# Nanobody design against an alphaproteobacterial aldehyde-activating protein

The starting design was a 124-residue nanobody, modelled with all three CDR loops against an aldehyde-activating protein from Alphaproteobacteria.

Target, possibly a single domain: MTVAKMRRGQCLCGRVSVAIPASKVEVGVCHCDTCRQWCSGPWMAIQSPEATIEGETLEVFRSSAFAERGFCARCGSAIFHRLQDGPELAVSAGLFKPDDFSLSFQICNDRKPAFYSISEETPVMTSRQLALRWVPKLLGRRLLKIAGLRD

Starting nanobody: QVQLQESGGGLVQAGGSLRLSCAASGRTSRLKTMGWFRQAPGKEREFVAAVSWSGGSTYYADSVKGRFTISRDNAKNTVFLQMNSLKPEDTAVYYCAGLKAVRARYEAEDFDYWGKGTQVTVSS

Predicted starting complex, target first:
């Protein structure tokens, strides 16, 4: 009998909280320019379709036509990233204090600056490889809209 | 602590338009999402549309995409639902709802505050 563990985290000032139900937590690392601009380093995050984020100081910045980023307006903590219509939220792994998270993959390694390295060996993906995975999804959504099959 | 009041419902012929309003009052500083649900007779309450409070991102049920537009007026704590190209299948009681959280998906069970509802009837 397996019961999902509820993992809870909070921003630096404690006013924004995050809850995710997960028995095993895999952390991804993004090296892209936007994440490094946002966090002053690679962004380490957990994707979850069941994440819940609360707090009066939670603010949302629409970072592109298809993406938004959440942060604490009081302390500045980076909280989440989501794609519009995406099935999951990515939440900052640093909001939690666990000893059982694992670093499992890295993305946008072609955008990683030379001044740091991640010593953990993981599967990696370049920004071009990541974009190629998204092209079929984007085309599918556009085809549904163009065809007018849904009102 | 938060009160939601809908207005703008009524009777309209198929193909017509209506604009619903929802005013939020009370302790609204915790609202992160506002949205609309609807319930037709004999059916479960279903999601229609939602808007994020500070980021302005909008979300729609497939059945209303392209016909309905959700928007908000931050200064007045008011959310609007513009309903165009109405169909008899859109006939329902429309409920305004408020949520203190951001979630990946929105289900009726997640929402903290509800209005009393406003009837929309679309005649053929």
């Amino acid at each position: 009998m397996t019961v999902a563990k509820m993992r809870r985290g909070q921003c630096l000032c404690g006013r924004v909280s995050v809850a995710i139900p997960a028995s095993k937590v895999e952390v991804g690392v993004c090296h892209c320019d936007t994440c490094r601009q946002w966090c002053s380093g690679p962004w380490m995050a957990i994707q979850s379709p069941e994440a819940t984020i609360e707090g009066e100081t939670l603010e949302v910045f629409r970072s592109s036509a298809f993406a938004e980023r959440g942060f604490c307006a009081r302390c500045g903590s980076a909280i989440f990233h989501r794609l519009q219509d995406g099935p999951e939220l990515a939440v900052s792994a640093g909001l939690f204090k666990p000893d059982d998270f694992s670093l499992s993959f890295q993305i946008c390694n072609d955008r990683k600056p030379a001044f740091y390295s991640i010593s953990e060996e993981t599967p990696v993906m370049t920004s071009r490889q990541l974009a190629l995975r998204w092209v079929p999804k984007l085309l599918g959504r556009r085809l549904l809209k163009i065809a007018g099959l849904r009102d | 602590q938060v009160q939601l009041q809908e207005s703008g419902g009524g009777l309209v012929q198929a193909g017509g338009s209506l604009r619903l309003s929802c005013a939020a009052s009370g302790r609204t500083s915790r609202l992160k999402t506002m949205g609309w649900f609807r319930q037709a007779p004999g059916k479960e309450r279903e999601f229609v549309a939602a808007v994020s409070w500070s980021g302005g991102s909008t979300y729609y049920a497939d059945s209303v995409k392209g016909r309905f537009t959700i928007s908000r007026d931050n200064a007045k704590n008011t959310v609007f639902l513009q309903m165009n190209s109405l169909k008899p299948e859109d006939t329902a009681v429309y409920y305004c709802a408020g949520l203190k959280a951001v979630r990946a998906r929105y289900e009726a069970e997640d929402f903290d505050y509800w209005g009393k509802g406003t009837q929309v009837t679309v005649s053929s």

With both chains numbered sequentially, CDR1 gathered around target Glu56, and CDR2 hydrogen-bonded to target Val60, Arg62, Glu68, Arg82 and Gln84. In CDR3, Val102 paired its backbone with target Ile53 and rested against target Leu58 and Phe80.

The structures were computed, so every binding effect here is a prediction rather than a measurement. Each variant was compared with the parent sequence, the best design up to that point.

## 1. Positions 29 and 100

The nanobody's serine 29 was changed to proline and lysine 100 to arginine. Ser29 had hydrogen-bonded to target Glu56, while Lys100 only grazed target Ile53 and Glu54. The modelled interaction got weaker. Arg100 remained marginal, and Pro29, lacking a hydrogen-bond donor, lost the bond, a possible cause.

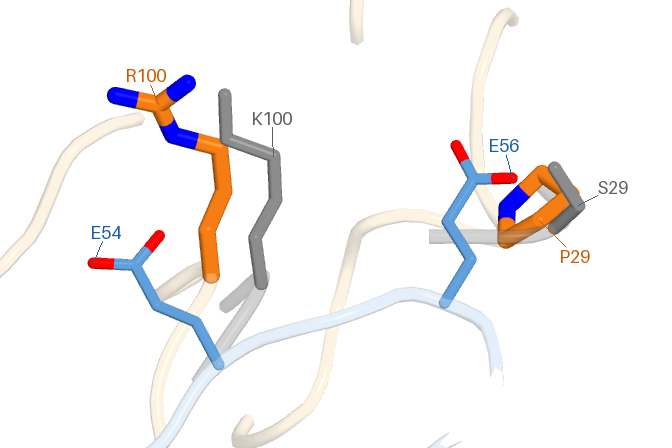
Serine 29 to proline and lysine 100 to arginine near target Glu54 and Glu56, with old side chains gray, new ones orange and target residues blue. Throughout, dashed lines are the polar contacts of just the one model drawn; some don't hold up in repeat predictions, and the text doesn't count them.

## 2. Positions 30, 59 and 102

This variant combined arginine 30 to leucine, tyrosine 59 to serine and valine 102 to isoleucine. Arg30 had formed a salt bridge with target Glu56, Tyr59 had bonded to target Glu68 and Arg82, and Val102 had touched target Leu58 and Phe80.

The modelled interaction strengthened, and all three mutations entered the parent sequence. Leu30 still lay against Glu56, Ser59 gave up the tyrosine's bonds, and nanobody Ser52 gained one to Glu68. Ile102 additionally reached target Leu89. Fuller hydrophobic packing may have outweighed the polar losses, though no mutation was tested alone.

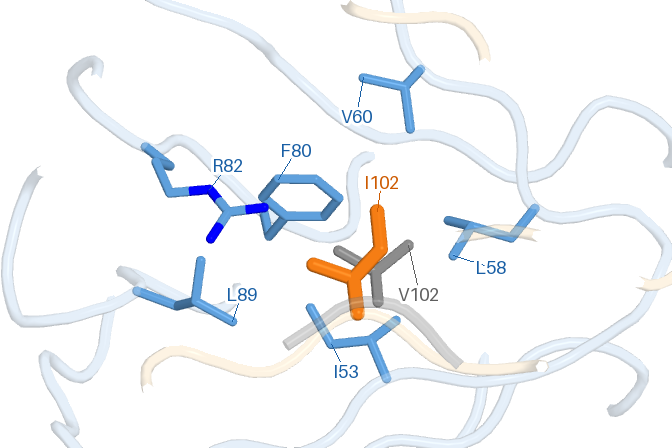
Valine 102 to isoleucine among target Ile53, Leu58, Phe80 and Leu89.

## 3. Positions 29 and 104

Serine 29, by then without a steady contact, went to lysine, and alanine 104 to leucine. Ala104 had touched target Pro49, Glu88 and Leu89 and shared a backbone hydrogen bond with target Ala51. The pair weakened the modelled interaction. Lys29 only brushed target Glu56. Leu104 reached target Arg82 and Pro87 but lost the backbone bond, so its bulk may have displaced the loop.

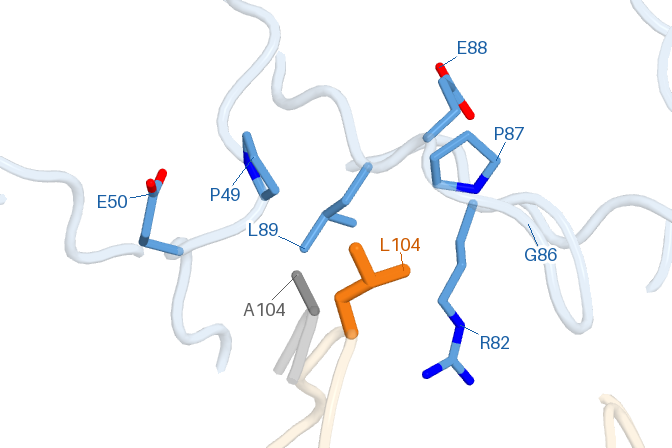
Alanine 104 to leucine beside target Pro49, Arg82, Pro87 and Leu89.

## 4. Positions 30, 54 and 56

The mutations were leucine 30 to proline, serine 54 to arginine and glycine 56 to glutamate. Leu30 had rested on target Glu56, Ser54 had bonded to the target's Val60 backbone, and Gly56 had skimmed target Arg62, Glu68 and Gln84.

The modelled interaction came out weaker. Arg54 formed a salt bridge with target Glu59 and the new glutamate met Val60, but Pro30 made little contact. The nanobody also lost links from Arg27 to target Glu56 and from Ser52 to Glu68, which perhaps cost more than the new bridge supplied.

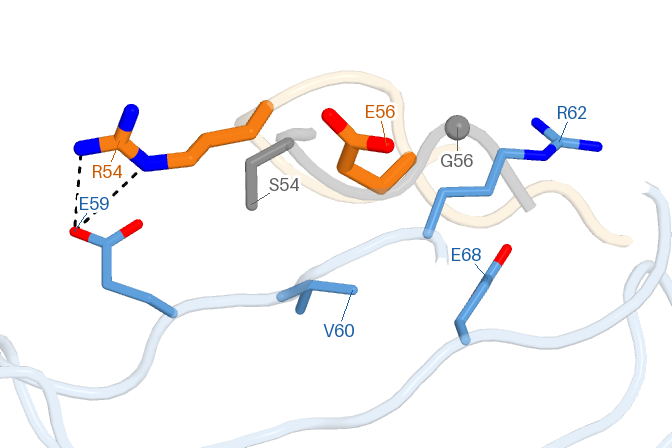
Serine 54 to arginine and glycine 56 to glutamate near target Glu59, Val60, Arg62 and Glu68.

## 5. Position 54

Serine 54, the CDR2 partner of the target's Val60 backbone, was changed to aspartate. This made the modelled interaction weaker. Asp54 touched Val60 without a hydrogen bond, and nanobody Ala104 lost its bond to target Ala51. A carboxylate near target Glu59 may have been unfavorable.

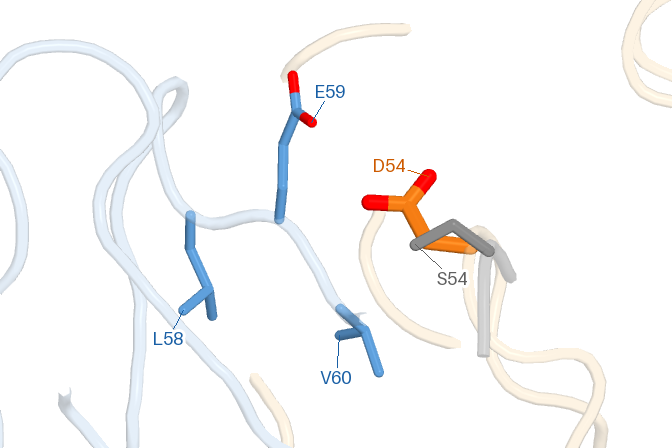
Serine 54 to aspartate beside target Leu58, Glu59 and Val60.

## 6. Position 54

The next mutation, serine 54 to glycine, replaced the same partner of target Val60. The modelled interaction got stronger, and Gly54 was carried forward. It scarcely met Val60, and although nanobody Ser29 settled against target Glu56, CDR3 lost contacts. The contacts did not explain the gain; glycine may have let CDR2 turn more easily than serine, aspartate or arginine did.

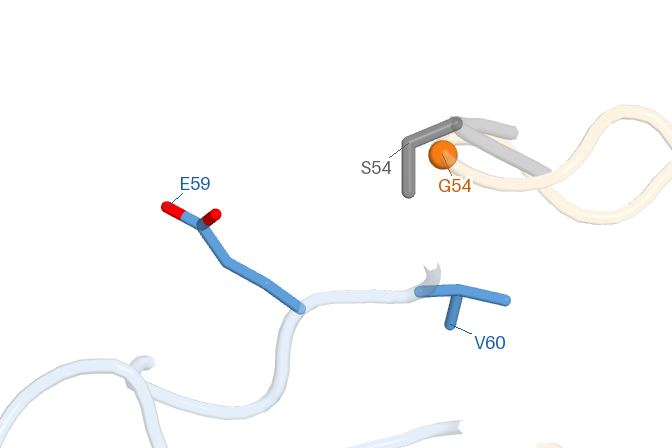
Serine 54 to glycine next to target Glu59 and Val60.

## 7. Position 109

In CDR3, glutamate 109 to serine replaced a residue with no lasting target contact. The modelled interaction was essentially unchanged, and the parent sequence was kept. Ser109 also stayed clear of the target, suggesting that the charge mattered little.

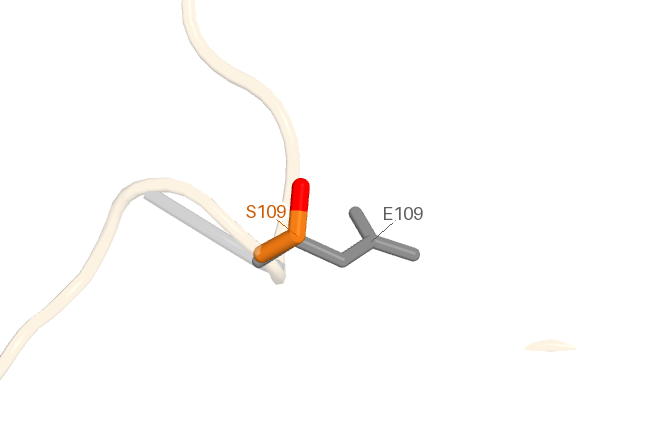
Glutamate 109 to serine, with no target residue close enough to draw.

## 8. Positions 56 and 103

This variant paired glycine 56 to alanine with arginine 103 to leucine. Gly56 had grazed target Arg62 and Glu68, while Arg103 had hydrogen-bonded to target Thr52 and, through its backbone, Arg82.

A weaker modelled interaction followed. Leu103 still touched Thr52 but kept only the Arg82 bond. Ala56 pressed against Arg62, while nanobody Gly55 lost its bond to that arginine and Arg105 its salt bridge to target Glu50. Either mutation could have been responsible.

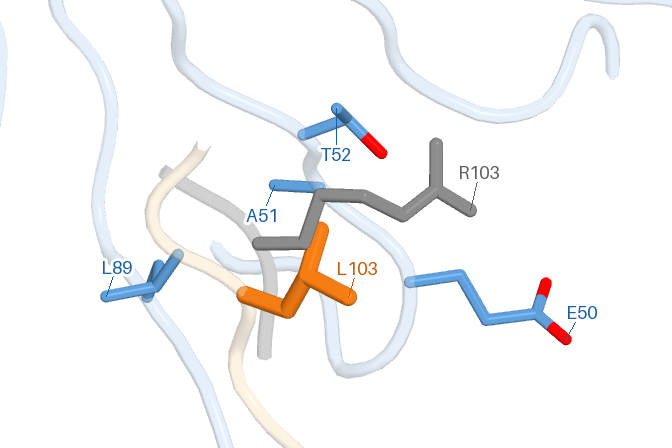
Arginine 103 to leucine near target Glu50, Thr52 and Leu89.

## 9. Position 106

Tyrosine 106 to phenylalanine altered a CDR3 residue in faint contact with target Arg82. The modelled interaction held about level, leaving the parent sequence in place. Phe106 made no steady contact, and CDR2 traded some bonds for others to target Asp85. The hydroxyl apparently contributed little.

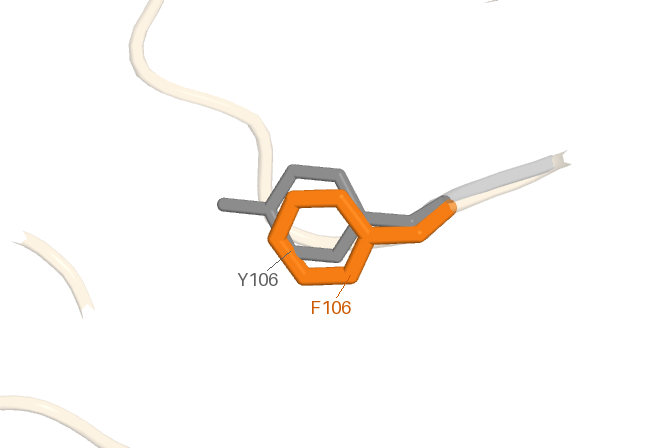
Tyrosine 106 to phenylalanine, with the old binder laid onto the new pose and no target residue close enough to draw.

## 10. Position 55

The nanobody's glycine 55, whose backbone bonded to target Val60 and Arg62, was changed to aspartate. The modelled interaction became much weaker. Asp55 kept the Arg62 bond and lay against that arginine, but lost the Val60 pairing. The nanobody's Ser52 and Arg105 also let go of target Glu68 and Glu50. A favorable charge apparently could not make up for the disturbed backbone fit.

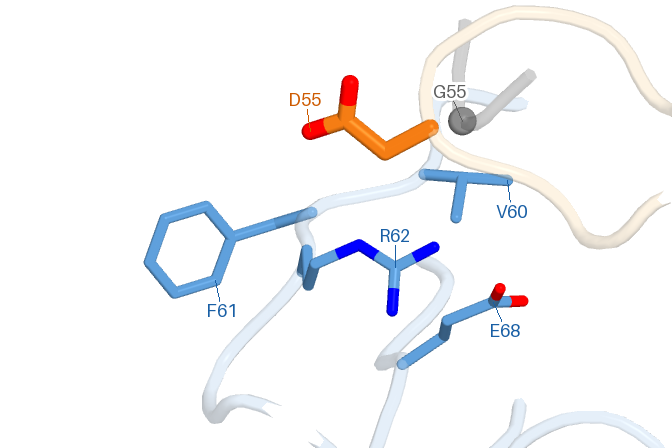
Glycine 55 to aspartate near target Val60, Arg62 and Glu68.

## 11. Positions 32, 52 and 106

This variant carried lysine 32 to phenylalanine, serine 52 to tyrosine and tyrosine 106 to leucine. Lys32 had bonded to the backbone of target Glu56 and Leu58, Ser52 had bonded to target Glu68, and Tyr106 had brushed target Arg82.

The modelled interaction weakened sharply, and the nanobody could not be placed reliably, leaving no new contacts to interpret. Replacing two polar anchors with aromatic rings was a plausible but unproven cause.

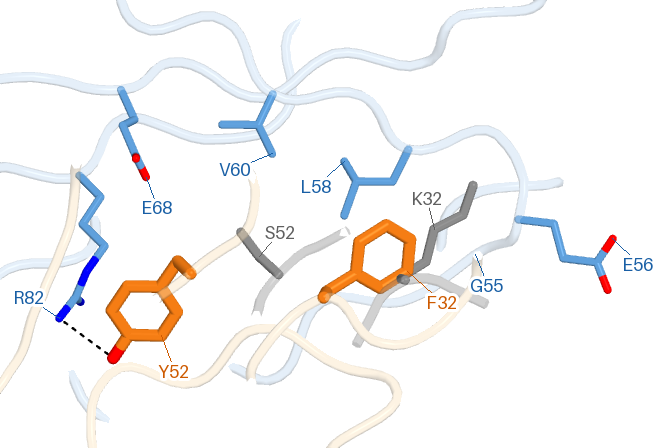
Lysine 32 to phenylalanine and serine 52 to tyrosine, with target Glu56, Leu58, Glu68 and Arg82.

## 12. Position 55

Glycine 55 to lysine changed the CDR2 residue bonded to target Val60 and Arg62. The result was a weaker modelled interaction. Lys55 made neither backbone bond, and the salt bridge from nanobody Arg105 to target Glu50 disappeared. With both charges disfavored, the side chain itself seemed to be the problem.

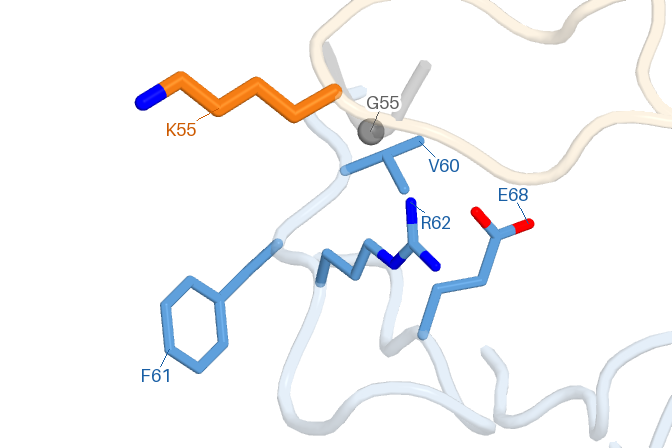
Glycine 55 to lysine beside target Val60, Phe61 and Arg62.

## 13. Positions 52 and 55

Serine 52 to isoleucine accompanied glycine 55 to proline. Ser52 had bonded to target Glu68, and Gly55 to target Val60 and Arg62. Together the mutations weakened the modelled interaction. Pro55 leaned on Val60 and CDR3 gained hydrophobic contacts, but those bonds vanished, along with nanobody Thr58's bonds to target Gln84. The added packing probably could not replace CDR2's polar network.

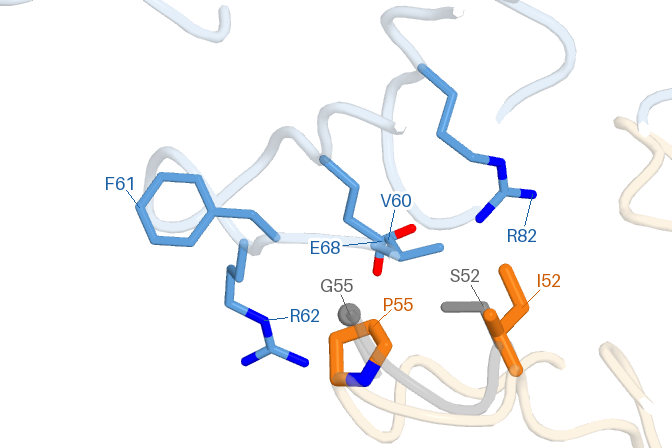
Serine 52 to isoleucine and glycine 55 to proline near target Val60, Arg62, Glu68 and Arg82.

## 14. Position 55

Glycine 55 to asparagine put a neutral amide at the position bonded to target Val60 and Arg62. The modelled interaction got far weaker. Asn55 held no steady contact, and nanobody Arg105 again lost target Glu50. Every replacement had broken the Val60 pairing, suggesting that it needed glycine's small size or backbone freedom.

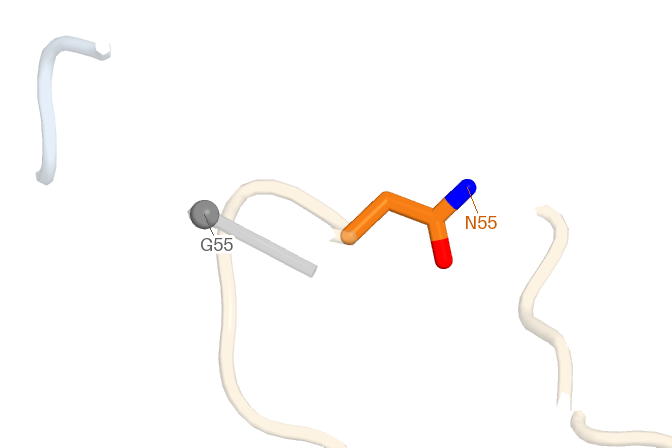
Glycine 55 to asparagine, with the old binder laid onto the new pose and no target residue close enough to draw.

## 15. Positions 29 and 102

The mutations were serine 29 to glutamate and isoleucine 102 to alanine. Ser29 had bonded to target Glu56, while Ile102 had paired with target Ile53 and touched target Phe80 and Leu89. The modelled interaction was much weaker, and no dependable binding arrangement emerged. Repulsion from Glu56, an underfilled hydrophobic patch, or both could have accounted for it.

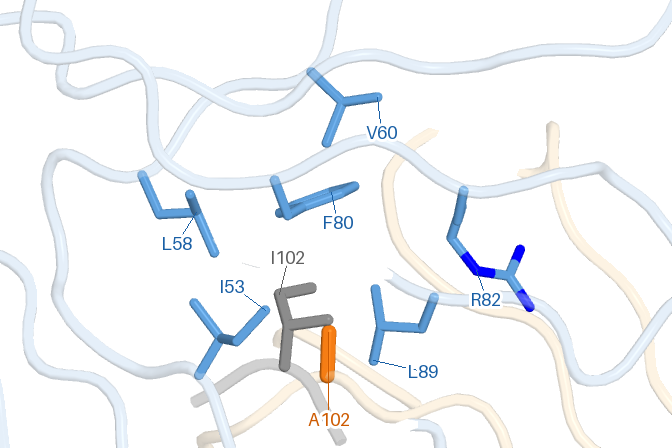
Isoleucine 102 to alanine among target Ile53, Leu58, Phe80 and Leu89.

## 16. Positions 31 and 110

Leucine 31 to isoleucine in CDR1 was combined with aspartate 110 to phenylalanine in CDR3. Neither original residue had steadily touched the target. The modelled interaction grew stronger, and both mutations were kept. The new residues also made no steady contact, although nanobody Ile102 now reached target Val60. An indirect effect on loop shape was possible, but the contacts left the cause unclear.

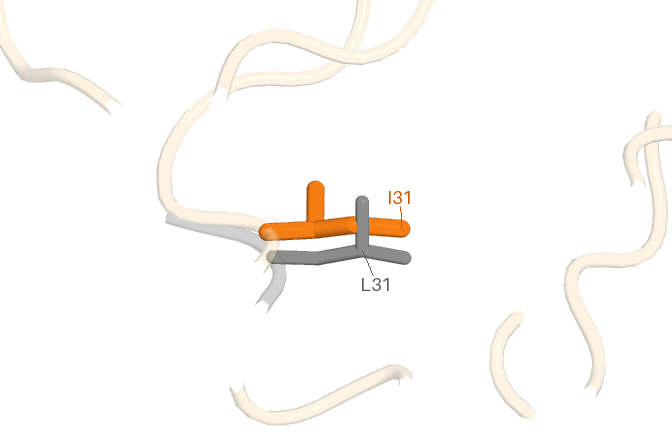
Leucine 31 to isoleucine, with no target residue close enough to draw.

## The final design and what the target favored

Variant 16 was the best overall, with a confidently predicted interface and a far stronger modelled interaction than the start. It carried the new residues Leu30, Ile31, Gly54, Ser59, Ile102 and Phe110.

Final nanobody: QVQLQESGGGLVQAGGSLRLSCAASGRTSLIKTMGWFRQAPGKEREFVAAVSWGGGSTSYADSVKGRFTISRDNAKNTVFLQMNSLKPEDTAVYYCAGLKAIRARYEAEFFDYWGKGTQVTVSS

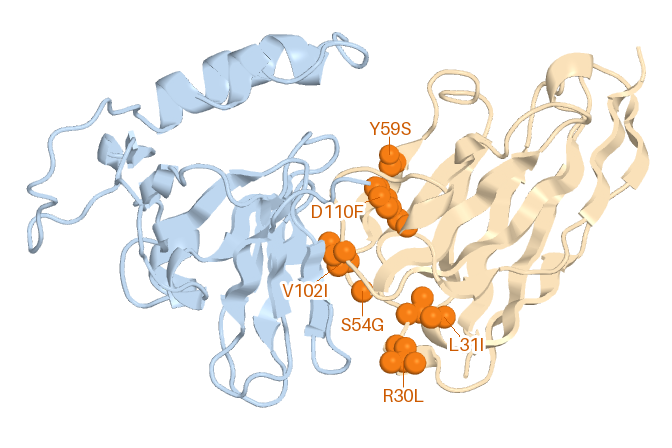
The final complex, with the target pale blue, the nanobody pale orange and side chains that differ from the start as orange spheres.

The predictions favored a branched hydrophobic residue at nanobody position 102, against target Val60, Phe80 and Leu89, with its backbone paired to Ile53. Beside it, the best design kept a small Ala104, Arg103 bonded to target Thr52, and Arg105 bridged to target Glu50. In CDR1, Arg27, Ser29 and Lys32 offered positive charges or hydrogen-bond donors around target Glu56. Support for these choices came from combined mutations or contacts alone.

The clearest predicted preference was for glycine at nanobody positions 54 and 55, facing the target's Val60 to Arg62 strand. Around them, small hydroxyl-bearing residues suited the polar surface: Ser52 and Ser57 at target Glu68, and Thr58 at target Gln84. Positions 106 and 109 tolerated the single changes tried.

The predictions argued against a side chain at nanobody position 55 or an aspartate at 54. Less certainly, they disfavored shrinking residue 102, enlarging 56 or 104, and exchanging the polar groups at 32, 52 and 103 for hydrophobic bulk.